Side-chain replacements in an antibody against a VOC family protein

The target was a VOC family protein from Puniceicoccales, or possibly one domain of it: MKNLKAVIPVIHSTNIEVSLQYYCEGLGFTKEWDYCQGEGTERVTYVGLQLEGIWIHLSSFSGDGVTGSVTAFAVSDVDALFSKFQSNKIEVGLEPCDQSWGNREMYLNDPDGNHLRFIQEK

The starting antibody Fv, with its heavy and light chains each numbered sequentially, was: VH: EVQLVESGGGVVQPGGSLRLSCVASGFDIFFYPINWVRQAPGKGLEWVAFVFGAIDLEYYAESVRGRFTISRDDSKNTVFLQMDSLRPEDTAIYYCAKLSSLSSSSTSSLFLLHWGQGTLVTVSS VL: QSALTQPASVSGSPGQSITISCTGTTSDVGNYKGVSWYQQHPGKAPKAIIFDVSKRPSGISNRFSGSKFGNTASLTISGLQAEDEADYYCAARGSNGYWLFGGGTKVTVL

The two are predicted to dock like this:
Amino acid sequence: MKNLKAVIPVIHSTNIEVSLQYYCEGLGFTKEWDYCQGEGTERVTYVGLQLEGIWIHLSSFSGDGVTGSVTAFAVSDVDALFSKFQSNKIEVGLEPCDQSWGNREMYLNDPDGNHLRFIQEK
Amino acid sequence: EVQLVESGGGVVQPGGSLRLSCVASGFDIFFYPINWVRQAPGKGLEWVAFVFGAIDLEYYAESVRGRFTISRDDSKNTVFLQMDSLRPEDTAIYYCAKLSSLSSSSTSSLFLLHWGQGTLVTVSS
Amino acid sequence: QSALTQPASVSGSPGQSITISCTGTTSDVGNYKGVSWYQQHPGKAPKAIIFDVSKRPSGISNRFSGSKFGNTASLTISGLQAEDEADYYCAARGSNGYWLFGGGTKVTVL
């Protein structure tokens, strides 16, 4: 009997519009819902993003972590993702390479310095 | 296909309680929030609540705050609206509705694309 | 008590064009908030006919069009038909994640 249903990383964003451009237009996520609170410079936003059934959330709420998080995505073909991200002009920090622990990995940093790892088991 | 079905409406006296259900199909309520919107007889639409129970993200209109609460049963893909301390002005058809984006653009707005048929709540002595 | 202002009624003859206004504030209609429009026939649930000010969901006739200028959004129905007789509501997102609806406009086809 499973009690856990999913894990949804919450990635902190200091500028939701910039982050949405990065994750949606750059990485291919779809914005499925959003929620905001406040006005002007006090406005905070929370967004649900989905790609291939994998969910992440973006949040500018002060209680939802700090920048510099690390999120790892298990992928089938990291080289195909690299080509897609390059065609979308995404800066890639570590291009796909084989690691001594047996994976082929690619690393990105989002606009706030959050770390994204894309990991293909070999 | 996305579908929403409300139930649980009825007649109740002022001060009473009622529990509405919204059964969803075609999507998993664990991942998507639900909106409640009501319409008093002969009147316009009024937003009531936004709920996303997976992270306890809930927001209520001021007119119902403190009296209405939301819960869910993920195994039945159902959201509940518990209405306590009901007043005659709560008399309305209650709809549940789901946000959608029909564009992959990050600048596209979300809107209420999917609606149920509604359930009538009447609060009268 | 909606936050958005619509005329109570608008009428037209078959084949004519009519326009329904929806006036709000800078923070809900004017800046950065998508405006959507909903059609409601008697006894039926609302149906989305316009999103993002001017875009139509699949299956919505191109006789329905939307626009915005300043703090006022407009819905135009061209080639008015009997089935267009319904109530029409505009909606915008409020600053606290809630929906603001207009008071509704009853369209009558003469």
């Amino acid at each position: 009997m499973k009690n856990l249903k999913a894990v949804i990383p919450v990635i902190h964003s200091t500028n939701i519009e910039v982050s949405l451009q990065y994750y949606c237009e750059g990485l291919g996520f779809t914005k499925e819902w959003d929620y905001c609170q406040g006005e002007g410079t006090e406005r905070v936003t929370y967004v649900g993003l989905q790609l291939e059934g994998i969910w992440i959330h973006l949040s500018s709420f002060s209680g939802d972590g700090v920048t510099g998080s690390v999120t790892a995505f298990a992928v089938s073909d990291v080289d195909a993702l690299f080509s897609k991200f390059q065609s979308n002009k995404i800066e890639v920090g570590l291009e796909p390479c084989d690691q001594s622990w047996g994976n082929r990995e690619m690393y990105l940093n989002d606009p706030d310095g959050n770390h994204l790892r894309f990991i293909q088991e070999k | 296909e996305v579908q929403l079905v409300e139930s649980g409406g009825g007649v109740v006296q002022p001060g009473g309680s009622l529990r509405l259900s919204c059964v969803a199909s075609g999507f998993d309520i664990f991942f998507y929030p639900i909106n409640w919107v009501r319409q008093a007889p002969g009147k316009g639409l009024e937003w009531v609540a936004f709920v996303f129970g997976a992270i306890d993200l809930e927001y209520y209109a001021e007119s119902v705050r403190g009296r209405f609460t939301i819960s869910r049963d993920d195994s039945k893909n159902t959201v509940f609206l518990q209405m306590d301390s009901l007043r005659p002005e709560d008399t309305a058809i209650y709809y549940c509705a789901k946000l959608s984006s029909l564009s992959s653009s990050s600048t596209s707005s979300l809107f209420l694309l999917h609606w149920g048929q509604g359930t009538l709540v009447t609060v009268s002595s | 008590q909606s936050a958005l202002t619509q005329p109570a009624s608008v009428s037209g003859s078959p084949g004519q064009s009519i326009t329904i206004s929806c006036t709000g504030t800078t923070s809900d209609v004017g800046n950065y908030k998508g405006v959507s429009w909903y059609q409601q026939h008697p006894g039926k649930a609302p149906k989305a006919i316009i999103f993002d000010v001017s875009k139509r969901p699949s299956g919505i006739s191109n006789r329905f069009s939307g626009s915005k200028f300043g703090n006022t959004a407009s819905l135009t129905i061209s080639g008015l038909q009997a089935e267009d007789e319904a109530d029409y509501y505009c909606a915008a997102r409020g600053s606290n994640g809630y929906w603001l609806f207009g008071g509704g406009t009853k369209v009558t086809v003469l």

Every structure here was a prediction, and computation rather than experiment decided whether a replacement strengthened binding, weakened it or left it alone.

We begin with heavy A54S, in CDR-H2, which ranked higher than the starting antibody. Heavy Ala54 had made no steady contact, whereas the serine just reached the target's Ile8, Trp33 and His57. Next door, heavy Ile55 moved from target Tyr46 onto Trp33. Heavy Leu110 lost touch with target Asp34, and light Ser95 gave up a backbone hydrogen bond to target Gly38. A small polar group may have suited the edge of this largely nonpolar patch, though such mixed changes offered no clear explanation. This design became the incumbent, the best so far and the basis for the next replacement.

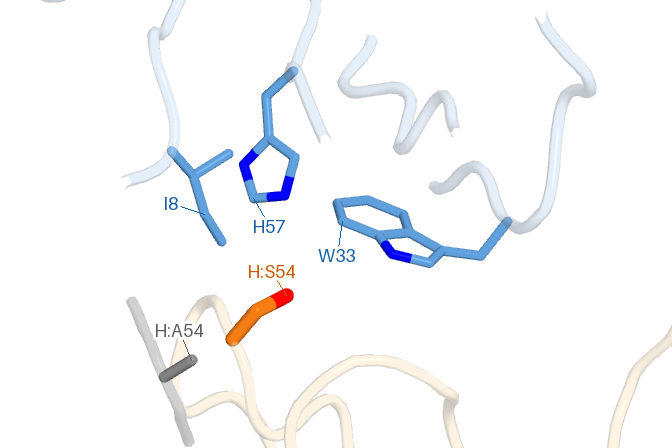
Heavy A54S beside target Ile8, Trp33 and His57, with the old side chain in gray, the new one in orange and the target's residues in blue. These views use one predicted model apiece and draw its polar contacts as dashes; the discussion ignores those that don't recur across predictions.

In the same loop, heavy F52N ranked higher than the incumbent. Both the phenylalanine and the asparagine rested against Trp33, on one of the target's strands, so that contact did not require an aromatic ring. Heavy Ile55 also regained its contact with target Tyr46. Perhaps the smaller side chain left the loop more room to settle. Asn52 was carried forward along with Ser54.

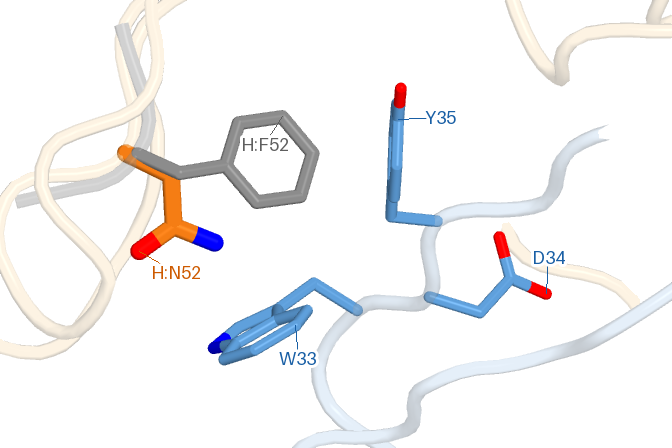
Heavy F52N with target Trp33, Asp34 and Tyr35.

Turning to CDR-H3, the design with heavy L110D ranked far lower. The leucine had lain along target Lys31, Glu32 and Trp33, but the aspartate held no steady contact, and the antibody shifted on the target. Heavy Ser106 lost its contact with target Leu20 and its hydrogen bonds to Glu25, while heavy Tyr59 picked up target Tyr35. The likely trouble was that a nonpolar surface had been removed and a negative charge placed near that of Glu32. Leu110 stayed.

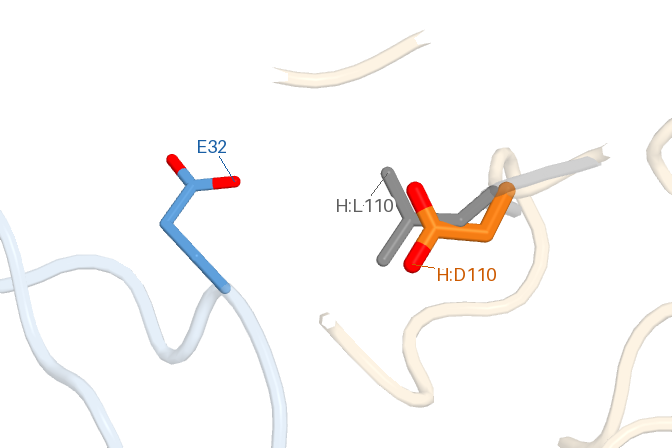
Heavy L110D near target Glu32, with the old binder superimposed on the new pose.

Heavy S108Q, also in CDR-H3, left the ranking about where it was. The serine had only grazed target Lys31, and the longer glutamine did no more. With so little side-chain contact, there was apparently little to gain or lose, and the incumbent kept its serine.

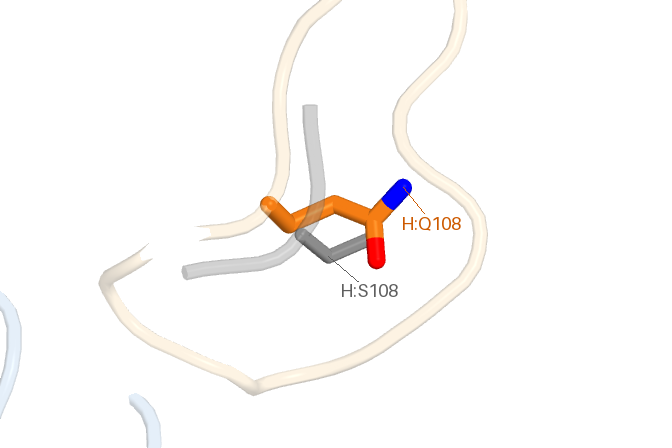
Heavy S108Q, with no target residue near enough to be drawn.

The next design paired heavy F31I in CDR-H1 with heavy S101R in CDR-H3, and it ranked far lower. In the incumbent, heavy Phe31 sat against target Ala6, Ile8 and Trp55, and its backbone formed a hydrogen bond to Trp33. Heavy Ser101 brushed target Thr30 and Lys31. After the replacements, the antibody could not be placed on the target with confidence, so there were no new contacts to interpret. Isoleucine may have filled the nonpolar patch poorly, or arginine may have brought too much bulk and positive charge near Lys31. Either could have been responsible, and neither was kept.

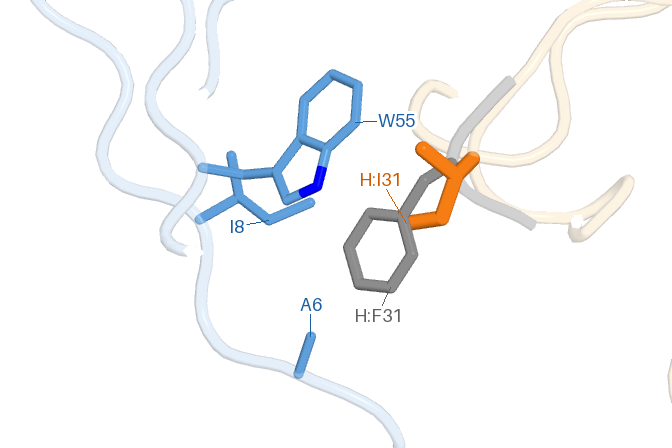
Heavy F31I with target Ala6, Ile8 and Trp55.

Back in CDR-H2, heavy N52T ranked lower than the incumbent. Threonine leaned on target Trp33 just as asparagine had, and heavy Phe30 even gained a contact with target Ala6, so the contacts did not account for the drop. Since asparagine had now outranked both phenylalanine and threonine, being small and polar was evidently not enough, and its particular shape may have mattered.

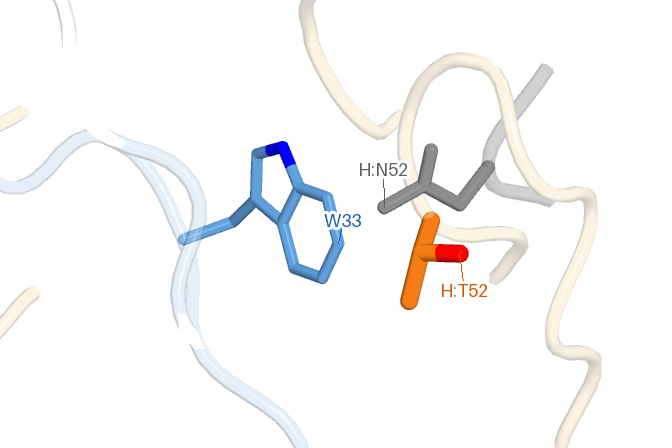
Heavy N52T next to target Trp33.

Combining heavy Y32M in CDR-H1 with heavy L57F in CDR-H2 gave a design that ranked lower. Methionine kept the tyrosine's contacts with target Glu32 and Trp55. Phenylalanine, however, only skimmed target Tyr35, against which the leucine had packed. Light Asn96 gained hydrogen bonds to target Tyr35 and to the backbone of Cys36, but the design still fell short. The cost could have come from a looser fit at Tyr35, from trading a rigid ring for a flexible chain beside Trp55, or from both. The incumbent stood.

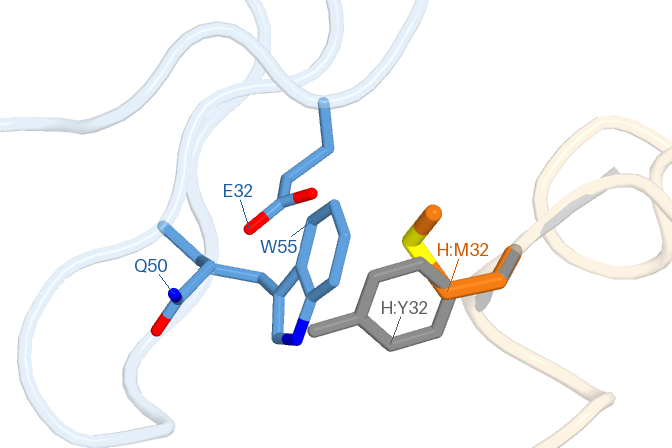
Heavy Y32M with target Glu32, Gln50 and Trp55.

With heavy I55D, in CDR-H2, the design ranked far lower. The isoleucine had bridged the target's Trp33 and Tyr46, and the aspartate retained only Trp33. Heavy Tyr59 gained a contact with target Tyr35, and heavy Arg72 no longer sat near the like charge of target Lys5, yet these changes did not make up the difference. A carboxylate pays heavily for leaving water, and these aromatic rings probably offered it little in return. Ile55 was retained.

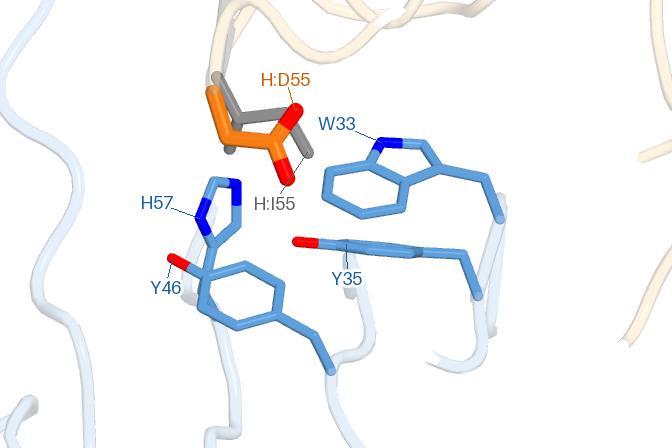
Heavy I55D among target Trp33, Tyr35, Tyr46 and His57.

Heavy Y32I together with light R93Y, in CDR-L3, ranked lower. Heavy Tyr32 had touched both Glu32 and Trp55 of the target, while isoleucine reached only Trp55. Light Arg93 had formed a salt bridge with target Asp34, which the uncharged tyrosine could not reproduce and only lightly approached. Heavy Phe30 gained a contact with target Ala6. Each replacement had given something up, so the drop could not be assigned to one of them, and both were set aside.

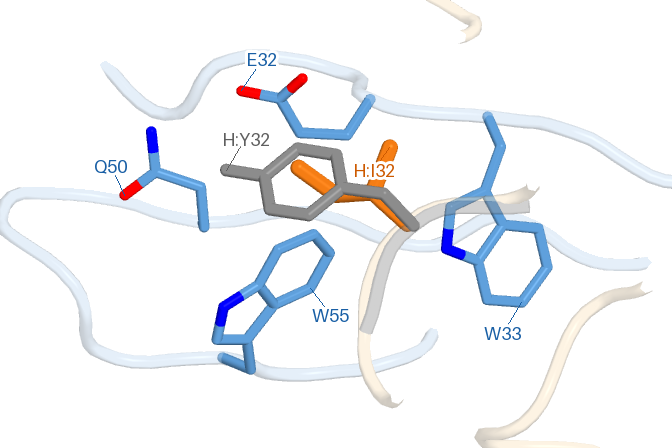
Heavy Y32I with target Glu32, Trp33, Gln50 and Trp55.

A design carrying heavy S101H and light R93I ranked lower as well. The histidine settled against target Thr30, where the serine had only brushed Thr30 and Lys31. The isoleucine made a hydrogen bond through its backbone to target Arg43, but the salt bridge to Asp34 was gone. Both designs that removed light Arg93 had thus ranked lower, which suggested that the charge pair was useful, although each also carried another replacement. The incumbent was unchanged.

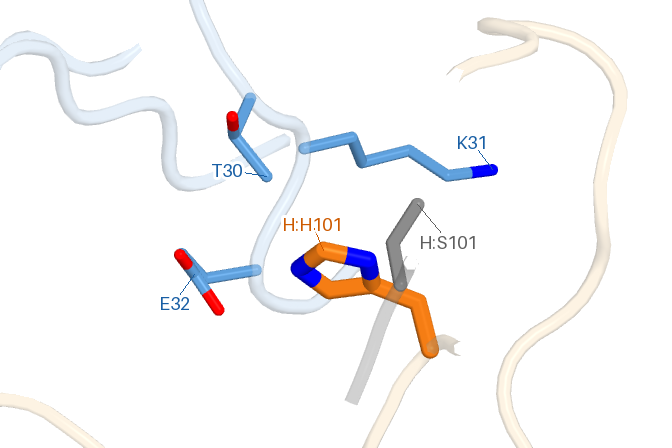
Heavy S101H beside target Thr30, Lys31 and Glu32.

Heavy L102V and heavy S104D, made together in CDR-H3, ranked higher than the incumbent. Leu102 had had no steady partner, whereas the valine lay against target Lys31 and formed a backbone-to-backbone hydrogen bond with it. Heavy Ser101 also gained a hydrogen bond to target Glu32. At position 104, the serine had skimmed target Cys24, Glu25, Gly28 and Phe29, and the aspartate only grazed Glu25. Valine favors an extended backbone, which may have helped the loop line up with the target's strand, but the aspartate could also have repositioned the loop. Both were carried forward in the new incumbent.

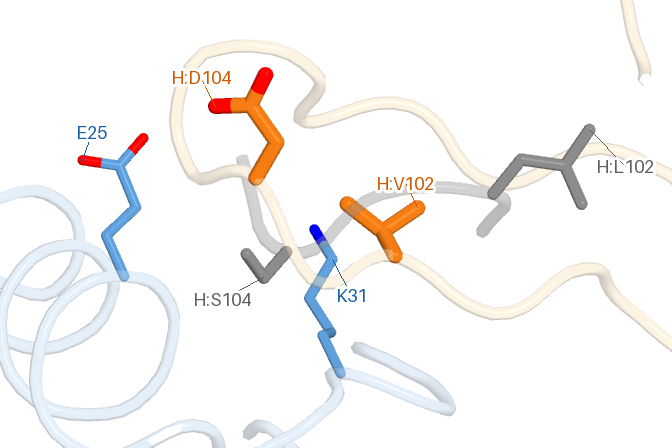
Heavy S104D and L102V with target Glu25 and Lys31, the old binder superimposed on the new pose.

Against that incumbent, heavy L110P ranked lower. Of the leucine's contacts with target Lys31, Glu32 and Trp33, proline kept only Glu32. The hydrogen bonds from heavy Ser101 to Glu32 and from heavy Val102 to Lys31 disappeared too. Proline is short and restricts the backbone, so it may have both uncovered the strand and bent the loop. Taken with the aspartate result, this pointed to a need for nonpolar reach at position 110, and leucine remained.

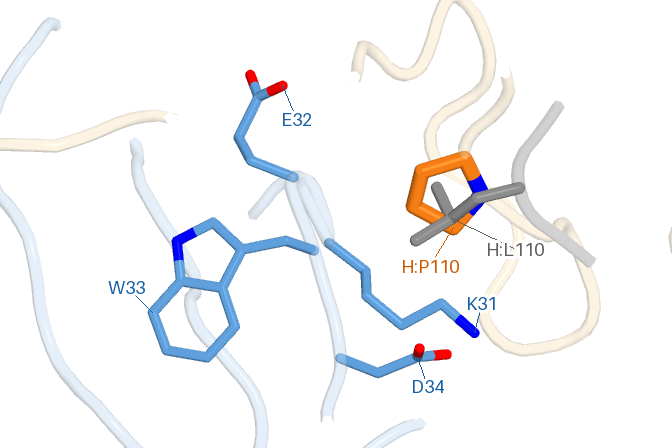
Heavy L110P along target Lys31, Glu32, Trp33 and Asp34.

Heavy L57Q, in CDR-H2, also ranked lower. Glutamine still rested on target Tyr35, as leucine had. Elsewhere, heavy Leu99 lost its contact with target Trp33, and the hydrogen bonds of heavy Ser101 and Val102 were again missing. A polar amide was plausibly a poorer partner for the tyrosine ring, and may have slightly altered how the antibody sat. Leu57 was kept.

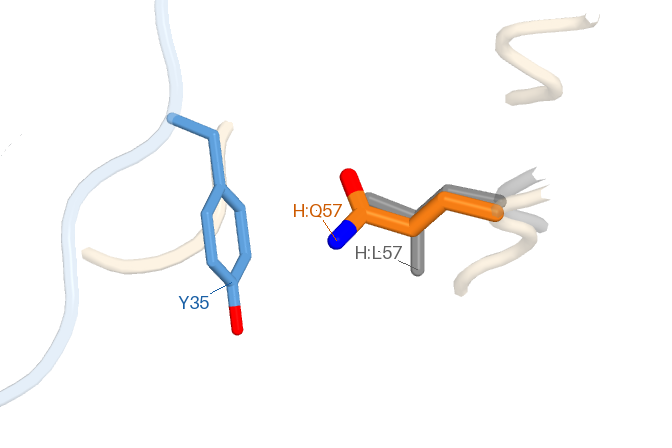
Heavy L57Q against target Tyr35.

The design with heavy I55A ranked lower than the incumbent. Alanine touched target Trp33, as isoleucine did in that incumbent, but it had much less surface to offer, and the same hydrogen bonds from heavy Ser101 and Val102 were lost. Their disappearance after replacements at several different positions suggested that they were easily disturbed. Because both alanine and aspartate fell below isoleucine, position 55 seemed to need bulk as well as nonpolar character. Ile55 stayed.

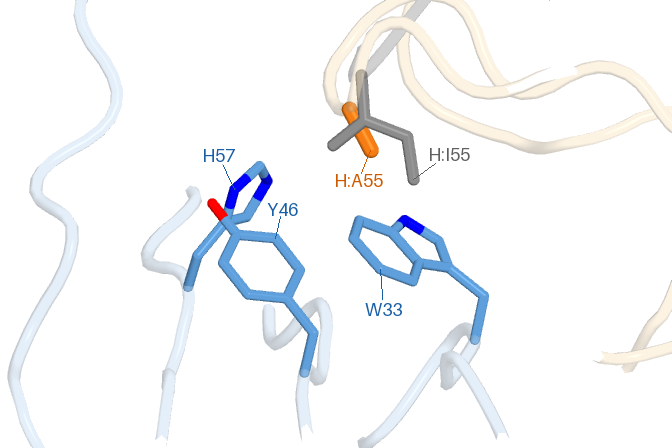
Heavy I55A with target Trp33, Tyr46 and His57.

The best design overall therefore carried heavy A54S, F52N, L102V and S104D, with the light chain unchanged. It ranked far higher than the starting antibody, and its interface was predicted with confidence.

Its sequence was: VH: EVQLVESGGGVVQPGGSLRLSCVASGFDIFFYPINWVRQAPGKGLEWVAFVNGSIDLEYYAESVRGRFTISRDDSKNTVFLQMDSLRPEDTAIYYCAKLSSVSDSSTSSLFLLHWGQGTLVTVSS VL: QSALTQPASVSGSPGQSITISCTGTTSDVGNYKGVSWYQQHPGKAPKAIIFDVSKRPSGISNRFSGSKFGNTASLTISGLQAEDEADYYCAARGSNGYWLFGGGTKVTVL

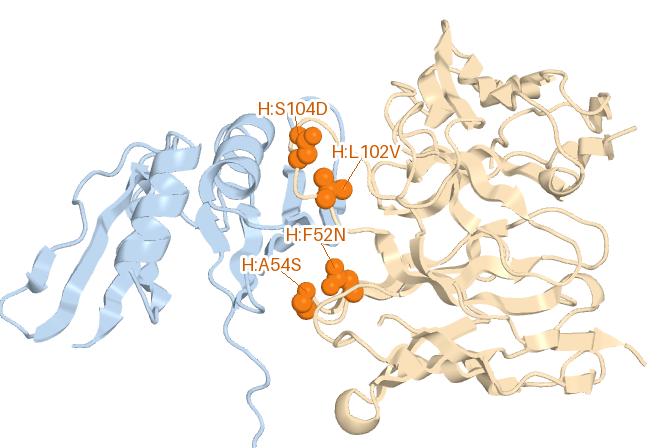
The whole final complex, with the target in pale blue, the binder in pale orange and the side chains that differ from the start as orange spheres.

So what did this target want? The predictions favored a binder that covered the strand from Lys31 to Cys36, especially Trp33, which was surrounded by heavy Pro33, Asn52, Ile55, Leu99 and Leu110. They favored sizeable aliphatic side chains at heavy 55 and 110, leucine at heavy 57 against target Tyr35, and asparagine at heavy 52. Serine was preferred to alanine at heavy 54, and the pair Val102 and Asp104 came with added hydrogen bonding from CDR-H3 to the strand.

With less certainty, since these were only changed alongside other residues, the predictions favored aromatic rings at heavy 31 and 32 against target Trp55, a small serine at heavy 101, and arginine at light 93 opposite target Asp34. Heavy Asp74 also paired with target Lys5, although it was never varied, and heavy 108 accepted serine or glutamine. What the predictions argued against most clearly was aspartate at heavy 55 or 110 and the combination of heavy Ile31 with Arg101, followed by shrinking the nonpolar side chains on Trp33 or placing a polar one at heavy 57.